Minibinder design against a DUF5082 domain-containing protein from Lachnospiraceae

Target sequence: MGTSSDEQRRQRELQNARSQKSGYERERADKESTCRQNREKISRLKTVKSNLETQKAVAKGRYQSLKDYAESGSQFTEWTGNKSTKTANEFNSTIVPGYDTYVDRIDEILDAVCDEITRLENENMQLNGDILHLGSLINSLINTIEKLCN

Starting binder: SKEKKKAKKIKKKLEKLLKDESLSDLKRILIKRFLGIINIFIQFLDYNDENDSETTKQEKKIKKLFIGQIAFLIELFKTVLDDDEFDDIDDDDF

Computed backbone of the complex, before any changes:
């Protein structure tokens, strides 16, 4: 039955299928590695985000306390002694708006951190789709190789 | 990194200031808010140092935003506390 030409063709097809399978396996491994790296990055950025959210919450509580003291005048006496009235107005023009800016700048950082987390999550969604597709291609090549080896 | 060394220098100065027993409640509150941001910035810089890939455009943006917050806090600290401890630290040096 099988001629030398037929066996040579079968061996070429087998070598091509194995080469293709090896290529897909390397590509899948690379994408899996990137996905794992991104998950670690996401975890660490979420910690940064959580810590910034905590600082924002603490600052808002302190901002209200400072605002109440400034309106009452009592804190400016503690700061400046008996000459508090003019200094109280200058303090209100600096400290109270300063906390507002502090919170606004935290929000800017939070927005940028959240954007990077989202970018990494979207990349991983694509990588997972690619990994599944490569798995299907590899399984098809496994079946082709088995048929050629009978 | 250069930024992490500068941030740690600021952290040490803030921790030293917190040990002053004569510190008013307002001064202590402001120093703690500044220290909170510095610690988070160091944590972010540790994230960047462990990243083998090139720093992304967004990561550079986040770093710049942290540096801007620190620069604001240095100016607020000088204005409110009349303190020149941070005169030798410039946001351009980050």
């Amino acid at each position: 039955m099988g001629t030398s030409s037929d066996e040579q063709r079968r061996q070429r097809e087998l070598q091509n299928a194995r080469s293709q399978k090896s290529g897909y396996e390397r590509e899948r491994a690379d994408k899996e590695s990137t996905c794992r790296q991104n998950r670690e990055k996401i975890s660490r950025l979420k910690t940064v985000k959580s810590n910034l959210e905590t600082q924002k919450a603490v600052a808002k509580g302190r901002y209200q306390s400072l605002k109440d003291y400034a309106e009452s005048g009592s804190q400016f006496t503690e700061w400046t002694g008996n000459k508090s009235t003019k200094t109280a107005n200058e303090f209100n023009s600096t400290i109270v708006p300063g906390y507002d800016t502090y919170v606004d700048r935290i929000d800017e950082i939070l927005d940028a951190v959240c954007d990077e987390i989202t970018r990494l999550e979207n990349e991983n969604m694509q990588l997972n789709g690619d990994i599944l597709h490569l798995g299907s291609l590899i399984n098809s090549l496994i079946n082709t190789i088995e048929k050629l080896c009978n | 990194s250069k930024e992490k060394k500068k941030a740690k220098k600021i952290k040490k100065k803030l921790e030293k200031l917190l040990k002053d027993e004569s510190l008013s409640d307002l001064k202590r509150i402001l120093i703690k808010r500044f220290l909170g941001i510095i610690n988070i910035f160091i944590q972010f810089l540790d994230y960047n140092d462990e990243n083998d890939s090139e720093t992304t455009k967004q990561e550079k943006k986040i770093k710049k935003l942290f540096i801007g917050q620190i620069a604001f806090l240095i100016e607020l600290f000088k204005t409110v506390l009349d303190d020149d401890e941070f005169d030798d630290i410039d946001d351009d040096d980050f």

All structures and outcomes here reflect how a computer model sees the interface, and none is a lab measurement.

Step 1 is G68K, which in silico should lower affinity relative to the parent, here the starting binder. G68, in the binder's third helix, only grazes target R105. Lysine rests against that arginine, bringing two positive charges together, and binder F72 loses its own contact with R105. Repulsion is the likely cost, and the mutation is dropped.

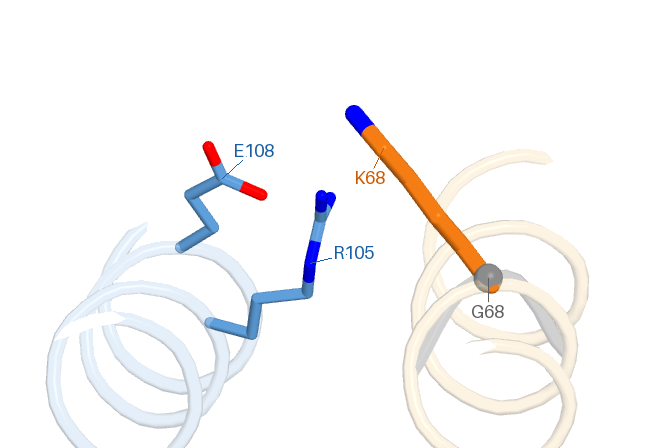
G68K near target R105 and E108, with the old side chain in gray, the new one in orange and target residues in blue. Dashes in these pictures mark polar contacts in a single prediction; the text goes by what most predictions agree on, which may be fewer bonds.

Step 2 is Q69Y. If it is engineered into this binder, the target is predicted to find a much looser partner. Binder Q69 hydrogen-bonds to the backbone of target Y102 and lies against R105. With tyrosine, no reliable binding arrangement emerges, perhaps because a rigid ring cannot fit where the slender amide makes its bond. Glutamine stays.

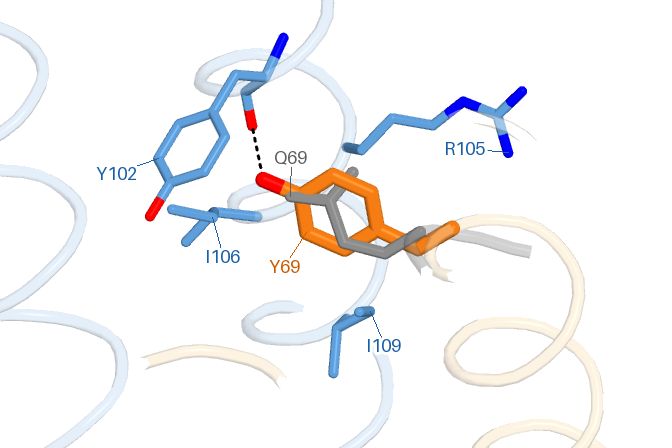
Q69Y with target Y102, R105, I106 and I109.

Step 3 gives mutant L26F, with predicted binding greatly diminished. L26, in the binder's second helix, sits against target W79, F91 and I95. Phenylalanine might seem suited to such greasy neighbors, but the model can no longer place the binder with confidence. The ring may be too bulky, and the parent stands.

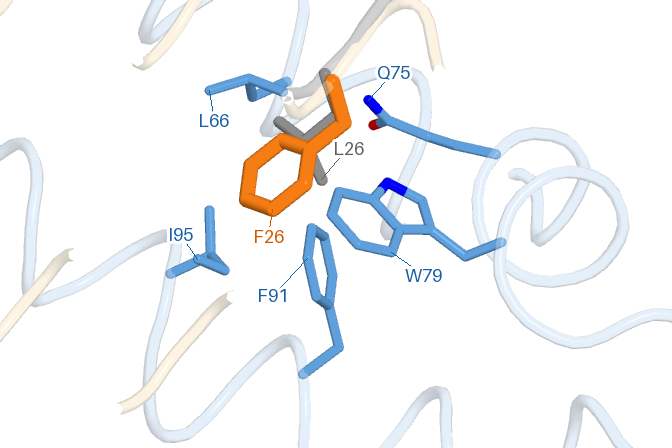
L26F laid onto the parent's pose, with target L66, Q75, W79, F91 and I95.

Step 4 is I62M, and honestly, the prediction looks like a big setback. I62, in the binder's third helix, nestles against target A112 and V113. Methionine is also hydrophobic, but it is longer and more flexible, and it leaves the docking uncertain. Shape seems to matter here, and isoleucine stays.

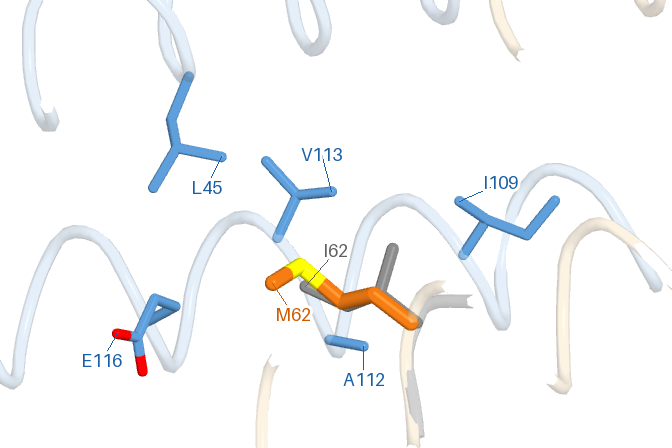
I62M with target L45, I109, A112, V113 and E116.

Step 5 is I62L. If it is made, the binder is expected to bind far worse. Leucine has the same size as isoleucine and branches one carbon farther out, yet it yields no dependable complex. The fit against target A112 and V113 may require branching close to the backbone. The mutation is discarded.

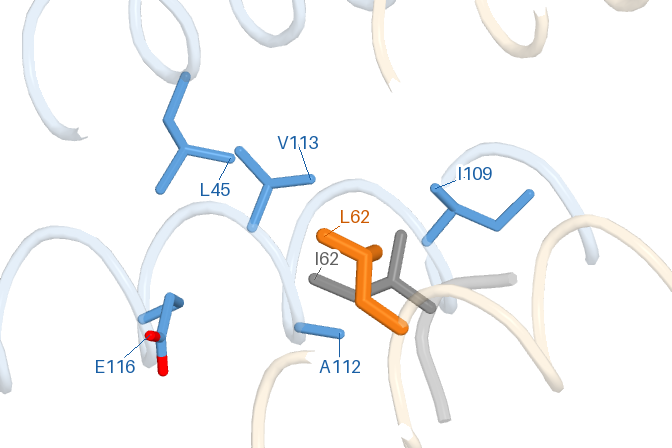
I62L beside target L45, I109, A112, V113 and E116.

Step 6 is I37K, which in silico should leave affinity about the same. In the second helix, binder I37 touches target Y102 and I106. Lysine keeps Y102, presumably through its hydrocarbon stem, and trades I106 for Q55. Binder L76 and T79 pick up target G98 and T94, while binder R33 loses a backbone hydrogen bond to Y102, and binder E50 and F72 lose packing against target R44 and R105, respectively. Gains and losses may cancel, and the parent is retained.

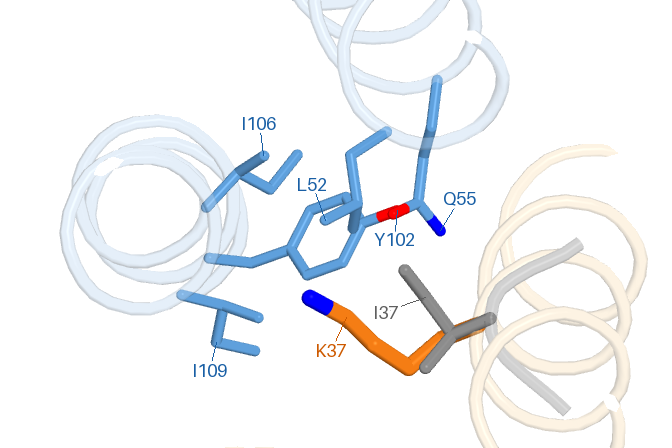
I37K with target L52, Q55, Y102, I106 and I109.

Step 7 is T56K. Built into this binder, it is predicted to give the target a looser partner. T56, in the loop between the binder's second and third helices, brushes target E116 and R119. Lysine finds no lasting contact, even with the glutamate. Binder S53 also loses its hydrogen bond to target K41, and binder E50 its packing on target R44, which suggests a disturbed loop. Threonine stays.

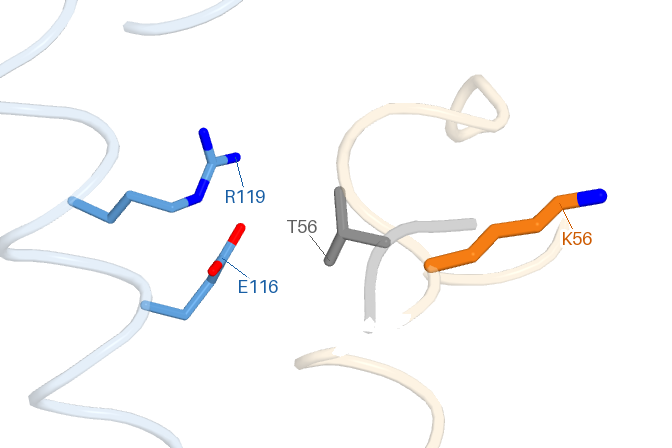
T56K near target E116 and R119.

Step 8 gives mutant I29A, with predicted binding enhanced. Binder I29, in the second helix, leans on target R62, and alanine keeps that contact with just a methyl group. One turn along, binder R33 gains a hydrogen bond to target Q55. The smaller side chain may let this stretch of helix settle more comfortably. I29A joins the parent.

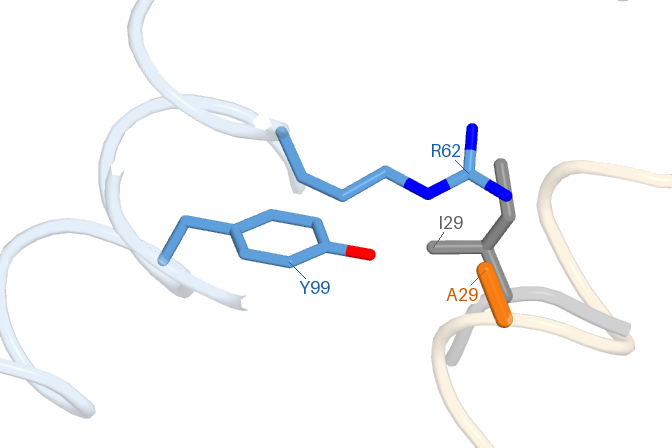
I29A with target R62 and Y99.

Step 9 is L73Y, and frankly, the modelled mutant looks like a long way backward. L73, in the binder's third helix, contacts target Y102, and so does the tyrosine replacing it. The contacts do not explain the drop, though a larger ring with a polar tip could be hard to accommodate. Leucine stays.

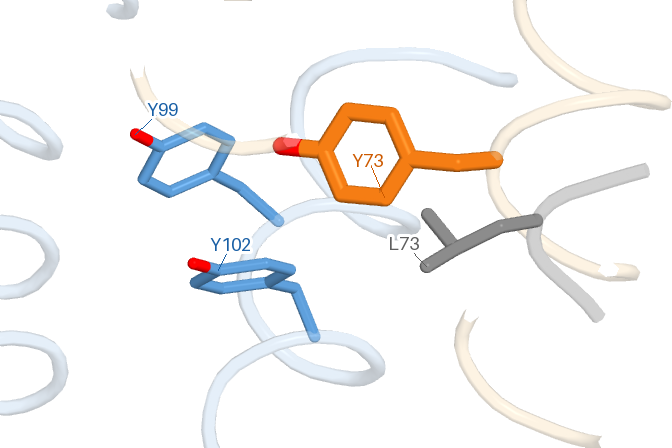
L73Y with target Y99 and Y102.

Step 10 is L30Y. If it is made, the binder is expected to bind about equally well. In the parent's second helix, L30 rests on target I95 and Y99. Tyrosine only skims Y99, and binder F72 loses contact with target Y102. These contacts appear to be dispensable, but the mutation gains nothing and is left out.

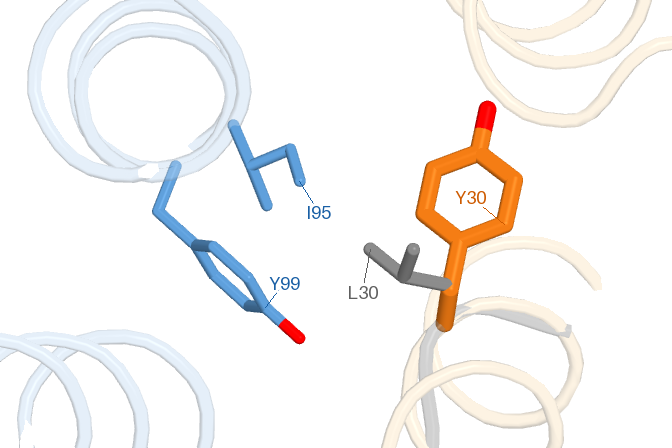
L30Y with target I95 and Y99.

Step 11 is I62L again, now alongside I29A, and in silico it should sharply lower affinity. As before, replacing the isoleucine that meets target A112 and V113 leaves no convincing pose. The gain at binder position 29 does not rescue it, and the parent is unchanged.

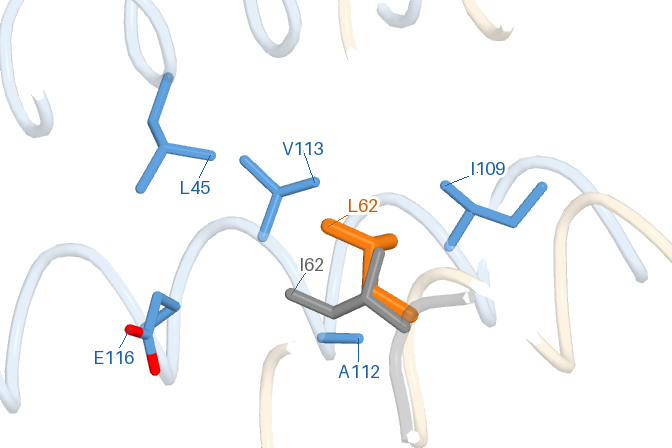
I62L in the I29A background, with target L45, I109, A112, V113 and E116.

Step 12 is I62Y. With this mutation, the target is predicted to find the binder a far looser partner. The binder docks differently: instead of meeting target A112 and V113, the tyrosine lies against target S65, L66 and Y69 and hydrogen-bonds to the S65 backbone. Those contacts belong to a poorer arrangement, probably adopted because the ring does not fit the original site. Isoleucine is kept.

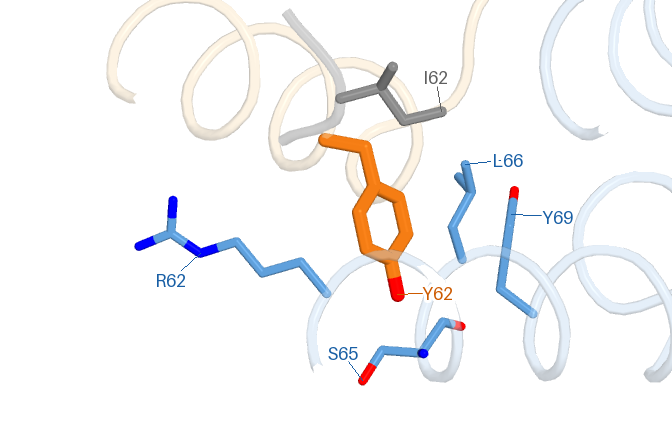
I62Y with the parent laid onto the new pose, showing target R62, S65, L66 and Y69.

Step 13 gives mutant D46N, with predicted binding roughly preserved. D46, in the binder's second helix, has only a glancing contact with target R44, and neutral asparagine has no consistent partner. Binder Y47 shifts from target K41 and L45 to V48, which binder Q43 lets go. The aspartate's charge seems to contribute little, and the mutation is not carried forward.

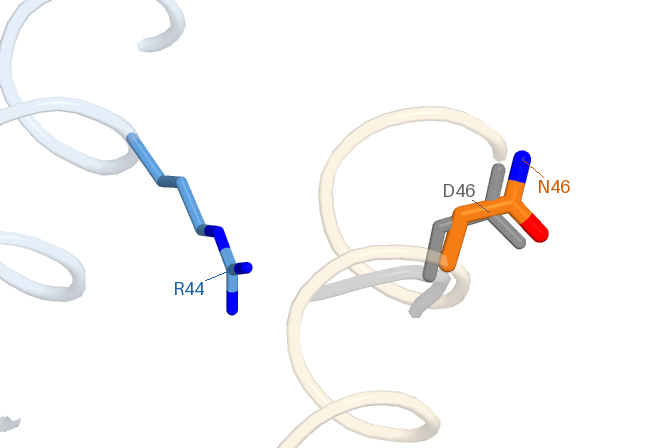
D46N near target R44.

Step 14 is Q43H, and honestly, it looks like a major loss in the model. Binder Q43, also in the second helix, lies on target V48 and hydrogen-bonds to N51. With histidine, no trustworthy complex forms. Its shorter, stiffer side chain may be unable to serve both partners, so glutamine stays.

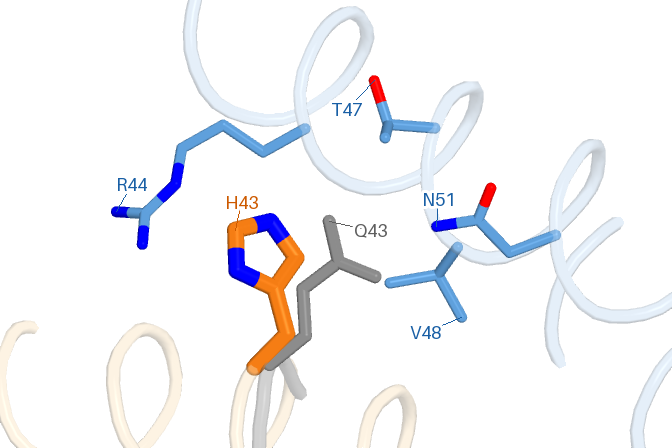
Q43H laid onto the parent's pose, with target R44, T47, V48 and N51.

Step 15 is L26E. If it is made, the binder is expected to bind better. In the current parent, L26 touches target L66, W79, F91 and I95. Glutamate gives up W79 but keeps the other three, adding a salt bridge to target R62 and a hydrogen bond to Y99. Binder L76 also gains contact with target G98. The stem apparently supplies enough packing while the carboxylate reaches polar partners that neither leucine nor phenylalanine could bond with. L26E joins the parent.

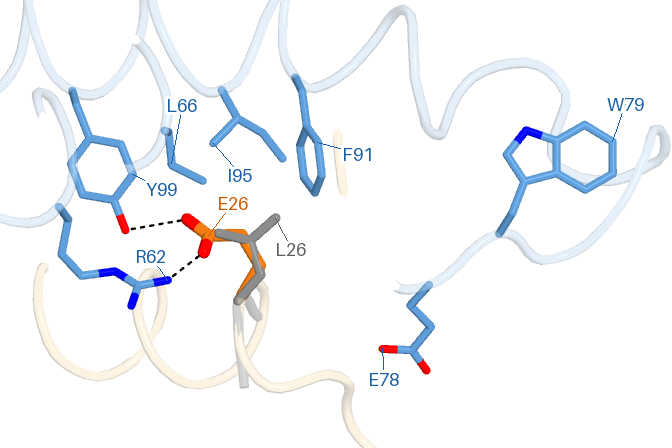
L26E with target R62, L66, E78, W79, F91, I95 and Y99.

Step 16 is T56S, which in silico should scarcely alter affinity. Serine skims target E116 and R119 just as threonine does. Unlike lysine, it keeps a small hydroxyl side chain in the binder's loop, which may be why it is tolerated. The parent is retained.

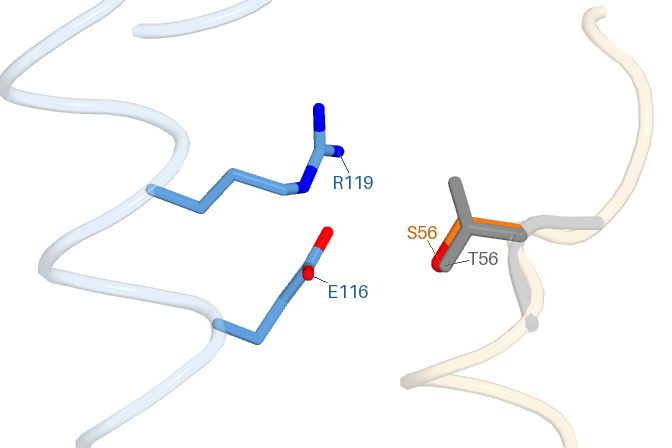
T56S near target E116 and R119.

The best design overall carries L26E and I29A, and it is predicted to bind far better than the starting binder, with a confidently modelled interface.

Final binder: SKEKKKAKKIKKKLEKLLKDESLSDEKRALIKRFLGIINIFIQFLDYNDENDSETTKQEKKIKKLFIGQIAFLIELFKTVLDDDEFDDIDDDDF

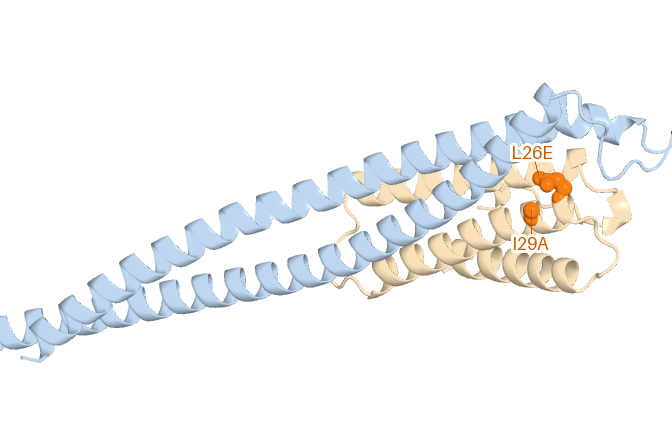
The final complex, with the target in pale blue, the binder in pale orange and the side chains that differ from the start as orange spheres.

Against this target, the predictions favor two binder helices presenting closely fitted side chains. Binder position 62 needs isoleucine against target A112 and V113, while position 73 prefers leucine to tyrosine against Y102. Glutamines at binder positions 43 and 69 supply hydrogen bonds to target N51 and the Y102 backbone. Near target R62, the favored residues are a glutamate at binder position 26, which also reaches Y99, and a small alanine at 29. Binder R33, I40, F44, Y47, E50, L65, F66 and F72 make further contacts but were never varied.

The predictions tolerate the substitutions tried at binder positions 30, 37 and 46, and either threonine or serine at 56. They disfavor lysine at 56 or beside target R105 at 68, aromatic rings at 26, 43, 62, 69 and 73, and even close hydrophobic substitutes for I62.